# Substitutions in a nanobody against an RNA 2',3'-cyclic phosphodiesterase

The target is a bacterial RNA 2',3'-cyclic phosphodiesterase.

Target sequence: MRLRLFIALPLTSGLKKKVIFLEEKIEKKIGFKLNWIKPENLHLTLLFLGYLSFDDFLKINQIFDNFPWNEERFLKAFQLKIKKIDFGPPGKNSMIWLYLEKDKRLEELKNKFEEILEEMKINYKKEEREFLPHINLCRLKNKKINQEIREELNWGVIFNKIILFESTLKKEGAEYTPHKIIELKEITNL

Starting nanobody (the binder), numbered sequentially along the chain: DVQLVESGGGVVQPGGSLRLSCVASGYSVSNLNLGWYRQAPGKEREKVAHISIDGSTEYADSAKGRFTISRDESKNTVYLQMNSLRPEDTAAYYCRAFKPDTLTFYWGQGTLVTVSS

Modelled complex:
Amino acid sequence: MRLRLFIALPLTSGLKKKVIFLEEKIEKKIGFKLNWIKPENLHLTLLFLGYLSFDDFLKINQIFDNFPWNEERFLKAFQLKIKKIDFGPPGKNSMIWLYLEKDKRLEELKNKFEEILEEMKINYKKEEREFLPHINLCRLKNKKINQEIREELNWGVIFNKIILFESTLKKEGAEYTPHKIIELKEITNL
Amino acid sequence: DVQLVESGGGVVQPGGSLRLSCVASGYSVSNLNLGWYRQAPGKEREKVAHISIDGSTEYADSAKGRFTISRDESKNTVYLQMNSLRPEDTAAYYCRAFKPDTLTFYWGQGTLVTVSS
């Protein structure tokens, strides 16, 4: 049995109205509708793990249970900024992304997970490209959009959970099943 | 918990050899994944060699054929034998242990290797 797994920070509800308005604006500009990812499924992916064995899934569960979440640098919520909406990934333009600013703490968390996965001999496909934090809004699936959709934004966003998700393909799209949930502590003194 | 103490660094001419030692205490090397890392001035730390609990080894491309990682359970020690040394091997060398049951990493303080003509 193989499971399609990823680790992500789900979007909090505070931005969903802004995202919906932006999506409607794009549809008006391009003149047709797109199959947007449901607002409840919007997330910042930390790590794609791909299709893994059930044994590797059990090891990942142990990693979540034993990870040093109590270290101050890992336990606090992430306050980030969404910089722009544009096509992504750069050069392929197969999706529509919200681009976030880079964050050193987020990169440290990603790197720590990767180090542990490698030591535990979990055979995930490591991304060789630069980590570009983003939220995927839509897969274009061969639809061609000739209009530019780029818009500069400056939206604050708070991520207060880290979740190990299983992805399953359903008739109406991908369904995400949470297996492990880590609650991050709120930021004080903002 | 696990303490690591490196030794064997020094100054050597190009083409020379050194053997680095890392003595572990507080835990058996037979139950650890162990590795040697190095950091040259102004560069990021990089893996050089790794030995898993099951005895399998892995080397960076820059080290293959020249360096050998090994361990001696009776002395609770991991070694890096470095042959055919080059100026670009100049770095601080660090021993690292990974303890799988607690998902913890342990580092030594490092030992300096200088290769100069």

All structures and outcomes here are model predictions, untested by experiment.

## Step 1: L103R and F105Y

In the binder's CDR3, L103 packs against target I63, N66 and I116, while F105 lies against target K112, E115, I116 and E119. Are L103R and F105Y predicted to be tolerated without loss of affinity?

Result: No, predicted affinity falls sharply. The model finds no reliable way to place the variant. Burying a charged arginine against isoleucines is probably costly, though the tyrosine may contribute too. The starting design remains the running best.

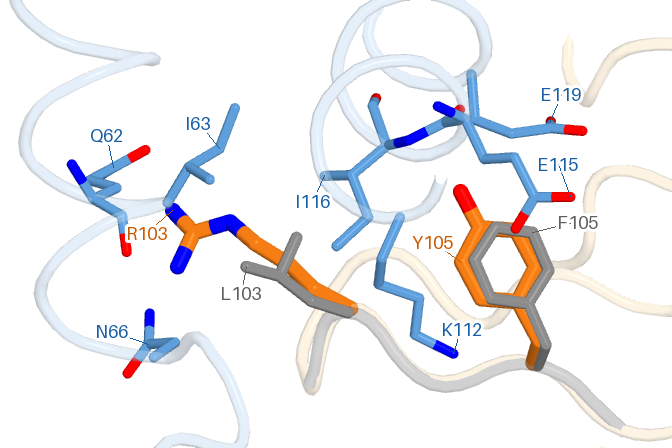
L103R and F105Y laid onto the earlier pose near target Q62, I63, N66, K112, E115, I116 and E119, with old side chains gray, new ones orange and target residues blue. Dashes in these pictures mark polar contacts in a single prediction; the discussion ignores those that don't recur across predictions.

## Step 2: P100L and D101S

Binder P100, in CDR3, grazes target M120, and D101 has no steady contact. Might the P100L/D101S variant be expected to bind more poorly?

Result: No, it should bind better. L100 brushes target Q62, S101 brushes target N66, and binder L103 now also packs against Q62. Removing a rigid proline or a charge may let the loop settle closer. Both substitutions enter the running best.

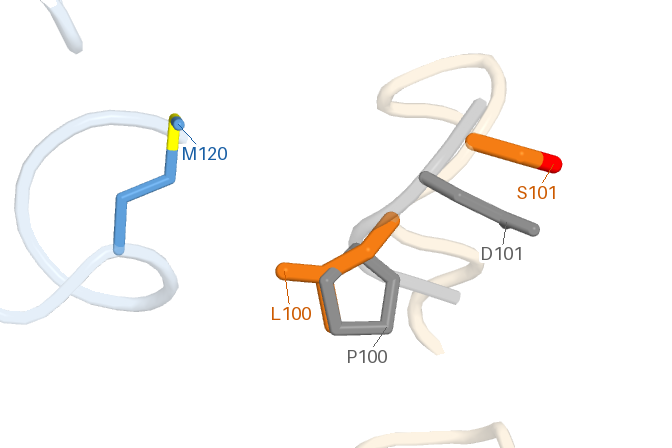
P100L and D101S, with target M120.

## Step 3: L103F and F105L

Binder L103 now packs against target Q62, I63, N66, I116 and M120, and F105 still covers target K112, E115, I116 and E119. Do L103F and F105L improve predicted binding?

Result: No, they make it worse. F103 reaches target W69 but leaves I116, and L105 retains only E115 and E119. Target K121 trades its salt bridge with binder D54 for a hydrogen bond with binder S52. Both new residues stay hydrophobic, so shape probably matters. Neither is kept.

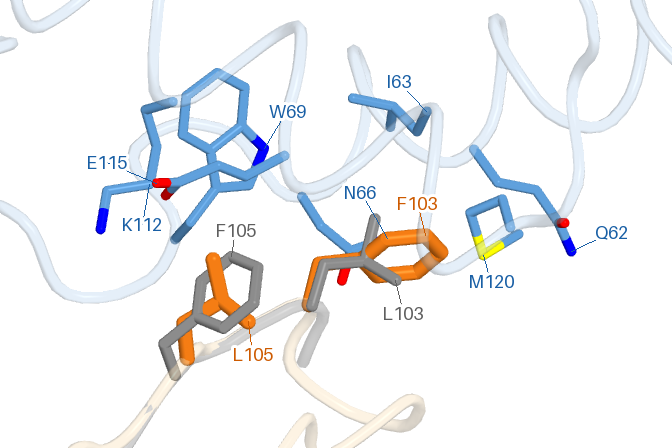
L103F and F105L, with target Q62, I63, N66, W69, K112, E115 and M120.

## Step 4: L100S

Binder L100 only brushes target Q62. How should the L100S variant rank against the running best in predicted binding?

Result: Below it. S100 has no steady contact, and binder L103 loses its packing against target Q62 and M120. The leucine's bulk seems to support the loop despite making little contact itself. L100 stays.

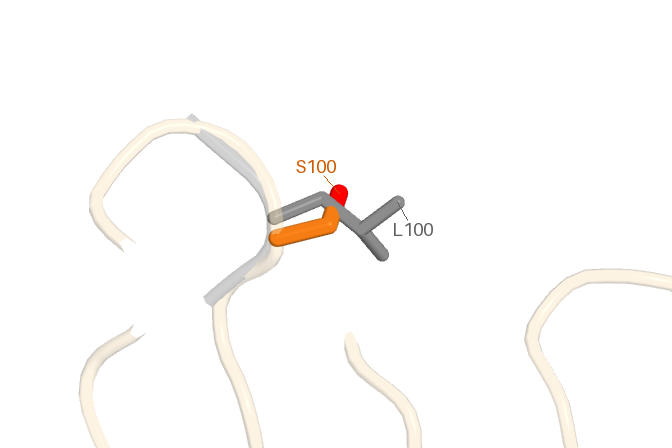
L100S, with no target residue close enough to be drawn.

## Step 5: D54V and S101N

Binder D54, in CDR2, forms a salt bridge with target K121, and S101 lightly touches target N66. Are D54V and S101N tolerated without loss of computed affinity?

Result: No, computed affinity drops. V54 makes no steady contact, and binder S56 loses its hydrogen bond to K121, which pairs with binder E58 instead. N101 touches N66 just as lightly, so disruption around the lysine is the likelier cause, though the effects are not separated. Both are dropped.

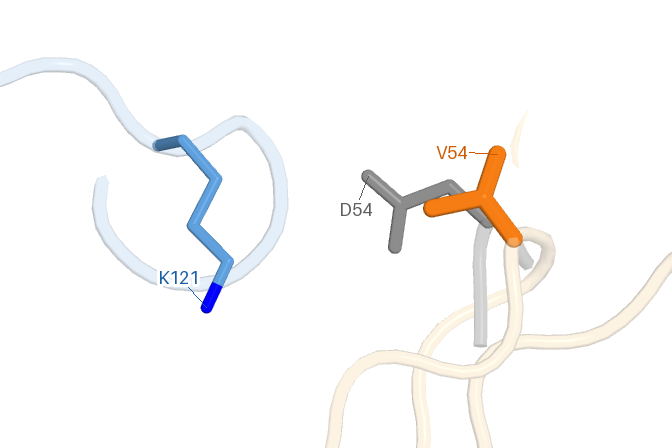
D54V, with target K121.

## Step 6: D54Y

Here only binder D54, the salt-bridge partner of target K121, changes. Might the D54Y variant be expected to bind more poorly?

Result: Yes, much poorer binding is expected. Y54 finds no steady contact, binder S56 again releases K121, and binder E58 takes up the salt bridge. That replacement apparently cannot match the original arrangement. The contacts do not explain why the loss exceeds that in step 5. D54 stays.

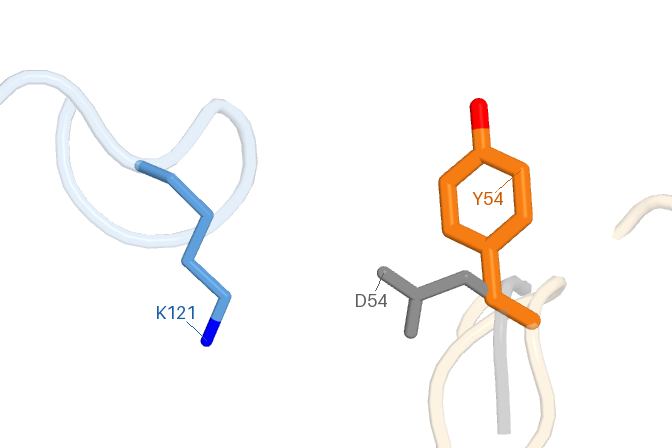
D54Y, with target K121.

## Step 7: R96H and F98E

In CDR3, binder R96 forms a salt bridge with target E119, and F98 packs against target I116, E119 and M120. Do R96H and F98E improve predicted binding?

Result: No, they make it far worse. No dependable complex emerges. Histidine is shorter than arginine and mostly neutral, while glutamate would bring negative charge beside E119 and a greasy surface. Either could be responsible, and neither is kept.

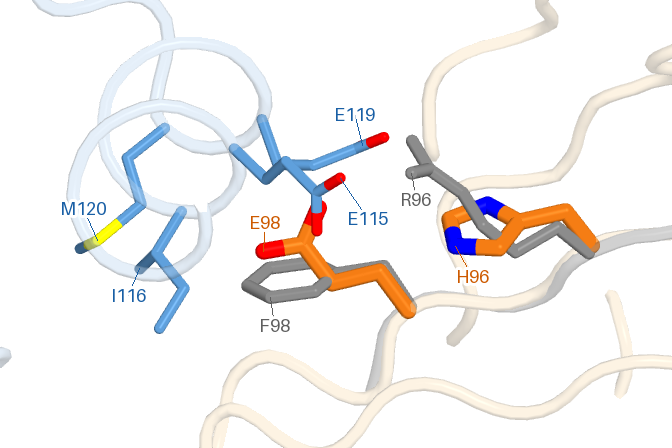
F98E and R96H laid onto the earlier pose, with target E115, I116, E119 and M120.

## Step 8: S52E and E58D

In CDR2, binder S52 grazes target K121, and E58 has no steady contact. Where should the S52E/E58D variant rank against the running best in modelled binding?

Result: Far below it. D58 brushes K121, and E52 forms a salt bridge with that lysine but also sits close to target E119. Binder H50 loses its hydrogen bond and packing with E119, and binder N33 loses its bond to the E119 backbone. Repulsion between the glutamates plausibly outweighs the new bridge. The running best is unchanged.

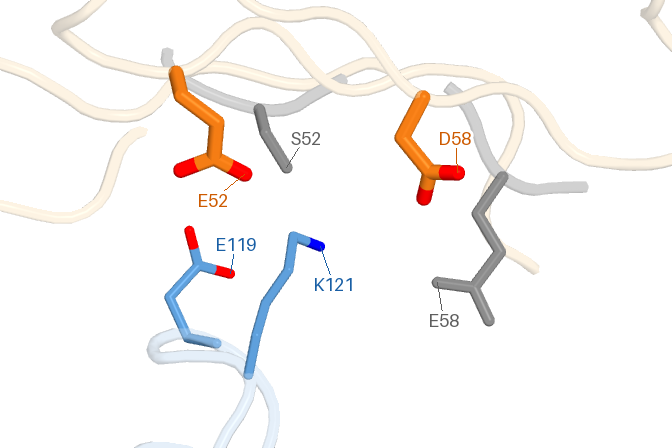
S52E and E58D, with target E119 and K121.

## Step 9: F98L and S101D

Binder F98 rests on target I116, E119 and M120, while S101 skims target N66. Are F98L and S101D predicted to be tolerated without loss of affinity?

Result: No, a large loss is predicted. The variant cannot be docked with confidence. The starting design carries D101 and does adopt a defined pose, so suspicion falls mainly on leucine failing to replace the broad ring, without proving it. Both are discarded.

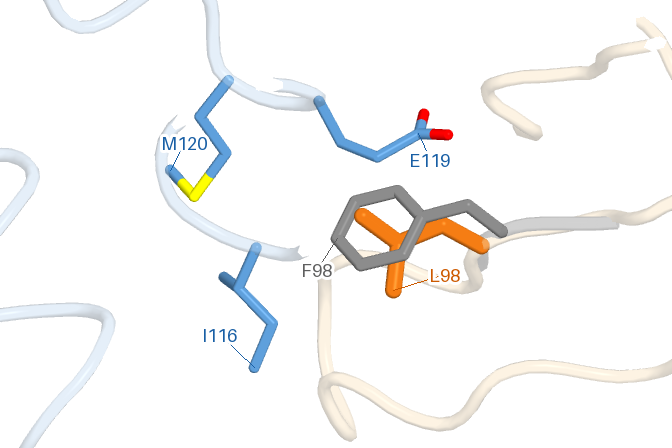
F98L, with target I116, E119 and M120.

## Step 10: T102S

Binder T102, in CDR3, makes glancing contact with target N66 and W69. Might the T102S variant be expected to bind more poorly?

Result: No, binding should be similar. S102 still brushes N66 but no longer W69, suggesting that the threonine's methyl group adds little. The running best keeps T102.

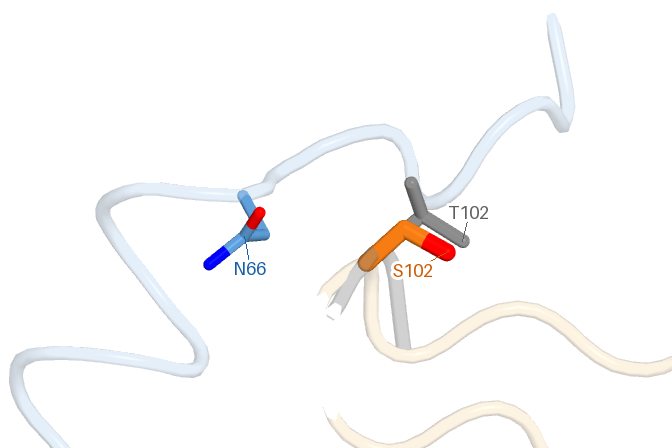
T102S, with target N66.

## Step 11: S52V

Binder S52 makes only slight contact with target K121. Does S52V improve predicted binding?

Result: No, it makes it much worse. V52 still grazes K121, but binder S56 loses its hydrogen bond to that lysine. Together with step 8, this suggests that the position needs a small side chain that leaves neighboring polar bonds undisturbed. S52 stays.

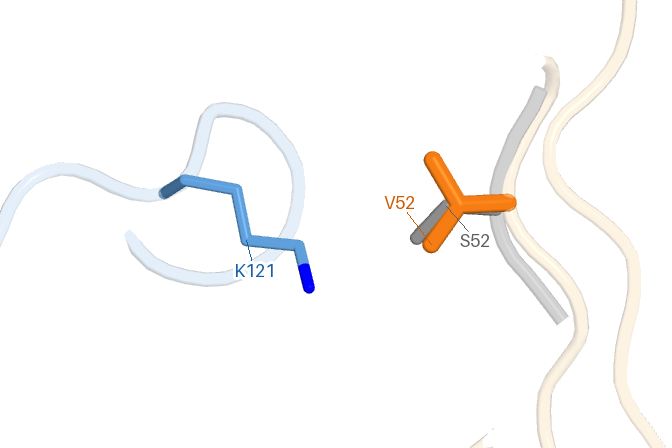
S52V, with target K121.

## Step 12: F98Y and F105N

Binder F98 and F105 both cover target I116 and E119, with F98 extending to target M120 and F105 to target K112 and E115. How should the F98Y/F105N variant rank against the running best in predicted binding?

Result: Well below it. Y98 packs only against E119, and N105 makes just a hydrogen bond to E115. Binder L100 gains packing on E119 and a backbone hydrogen bond to target Q62, while binder H50 stops packing on E119 and binder L103 leaves Q62. The polar gains probably cannot repay the lost hydrophobic cover. Neither substitution is kept.

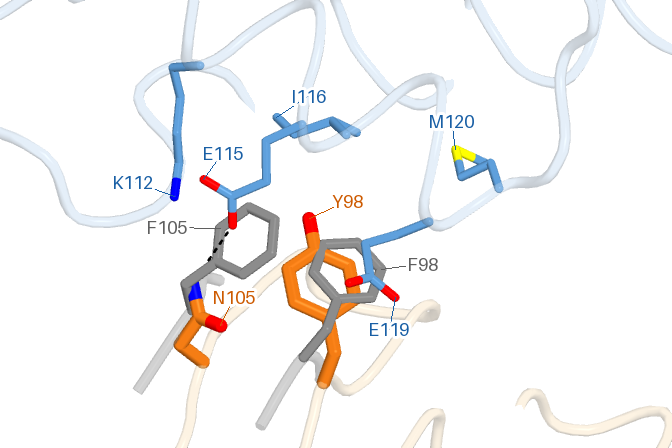
F105N and F98Y, with target K112, E115, I116, E119 and M120.

## Step 13: D54G and F98W

Binder D54 pairs with target K121, and F98 sits against target I116, E119 and M120. Are D54G and F98W tolerated without loss of computed affinity?

Result: No, computed affinity falls steeply. The binder's placement becomes uncertain. Glycine cannot form the salt bridge and tryptophan may be too bulky, but their shares are unknown. The running best stands.

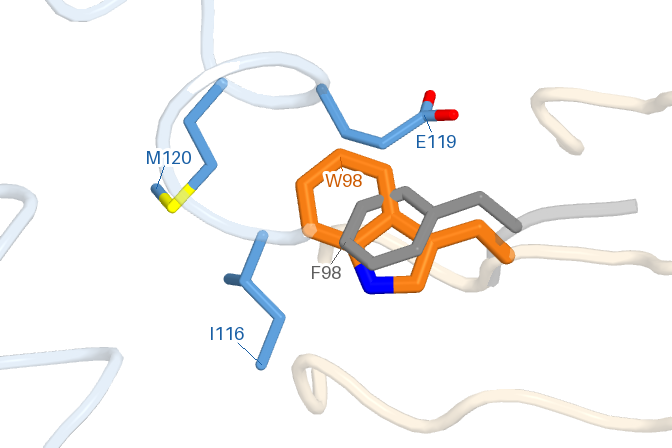
F98W, with target I116, E119 and M120.

## Step 14: D54E and F105Y

Binder D54 holds target K121, and F105 spans target K112, E115, I116 and E119. Might the D54E/F105Y variant be expected to bind more poorly?

Result: Yes, far poorer binding is expected. E54 keeps the salt bridge, and Y105 loses K112 but retains the remaining packing and hydrogen-bonds to the E115 backbone. These modest changes do not explain so large a drop, and neither substitution is carried forward.

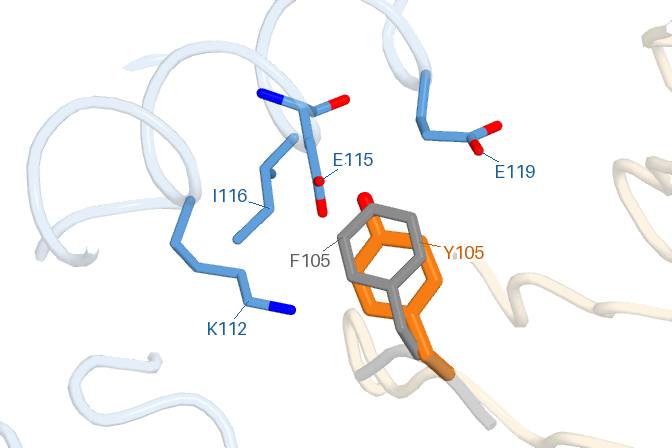
F105Y, with target K112, E115, I116 and E119.

## Step 15: T104V

Binder T104, in CDR3, lightly touches target W69 and N70, which lie in a loop. Does T104V improve predicted binding?

Result: Yes. V104 packs against both residues, and binder L100 gains a backbone hydrogen bond to target Q62. Valine has threonine's shape with a methyl in place of the hydroxyl, which probably suits the tryptophan ring better. T104V joins the running best.

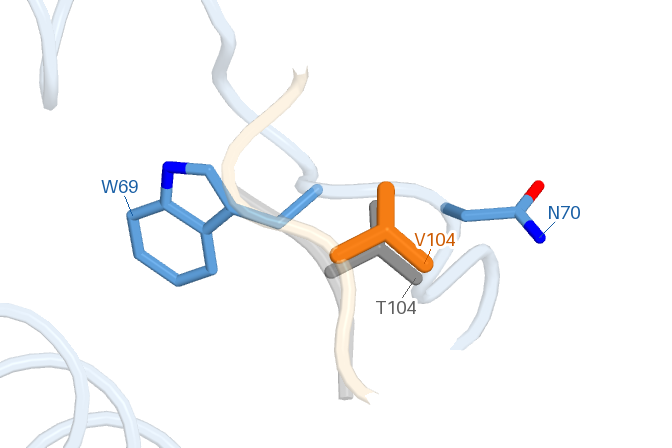
T104V, with target W69 and N70.

## Step 16: L103Y and F105H

Binder L103 packs against target Q62, I63, N66, I116 and M120, and F105 against target K112, E115, I116 and E119. Where should the L103Y/F105H variant rank against the running best in modelled binding?

Result: Below it. Y103 hydrogen-bonds to N66, makes a backbone hydrogen bond with K112, and packs against N66, I116 and target W69. H105 engages only E115, which also gains contacts with binder R96 and F98. Binder F98 leaves M120, V104 leaves W69, and L100 trades its Q62 bond for packing on E119. The new polar bonds seem a poor exchange for the original packing, so both substitutions are dropped.

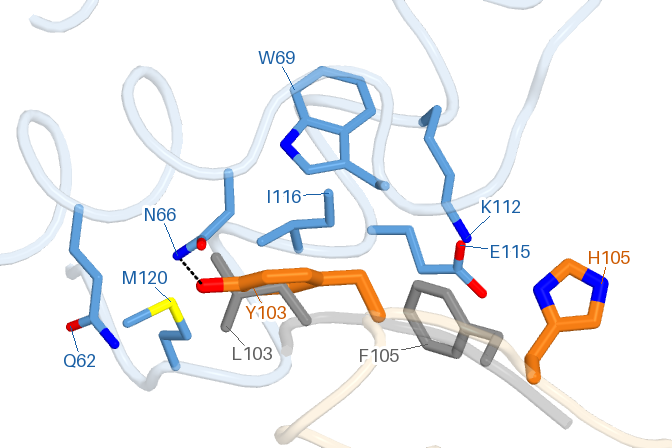
L103Y and F105H, with target Q62, N66, W69, K112, E115, I116 and M120.

## The final design

The best design overall carries P100L, D101S and T104V. It has a confidently modelled interface and is predicted to bind far better than the start.

Final sequence: DVQLVESGGGVVQPGGSLRLSCVASGYSVSNLNLGWYRQAPGKEREKVAHISIDGSTEYADSAKGRFTISRDESKNTVYLQMNSLRPEDTAAYYCRAFKLSTLVFYWGQGTLVTVSS

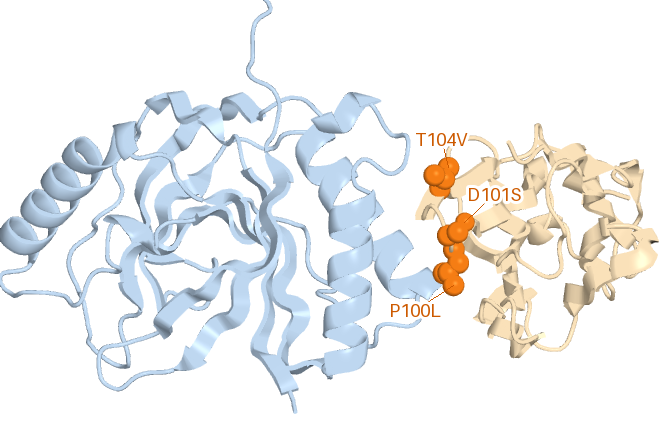
The final complex, with the target pale blue, the binder pale orange and side chains that differ from the start as orange spheres.

## What this target wants from a binder

The predictions favor close hydrophobic packing over the target's helical surface around I63, I116 and M120, supplied by binder F98, L103 and F105. Every variant altering these residues fares worse, although each carries paired substitutions. Nearby, the models favor leucine over serine at binder position 100 and valine against target W69 at position 104, while position 102 accepts serine or threonine.

They also favor an intact polar network. Target E119 takes hydrogen bonds from binder N33 and H50 and a salt bridge from R96. Target K121 pairs with binder D54 and S56, with a small serine alongside at position 52.

The predictions argue against negative charge near target E119, bulk at binder position 52, removal of D54, and trading hydrophobic cover for extra hydrogen bonds.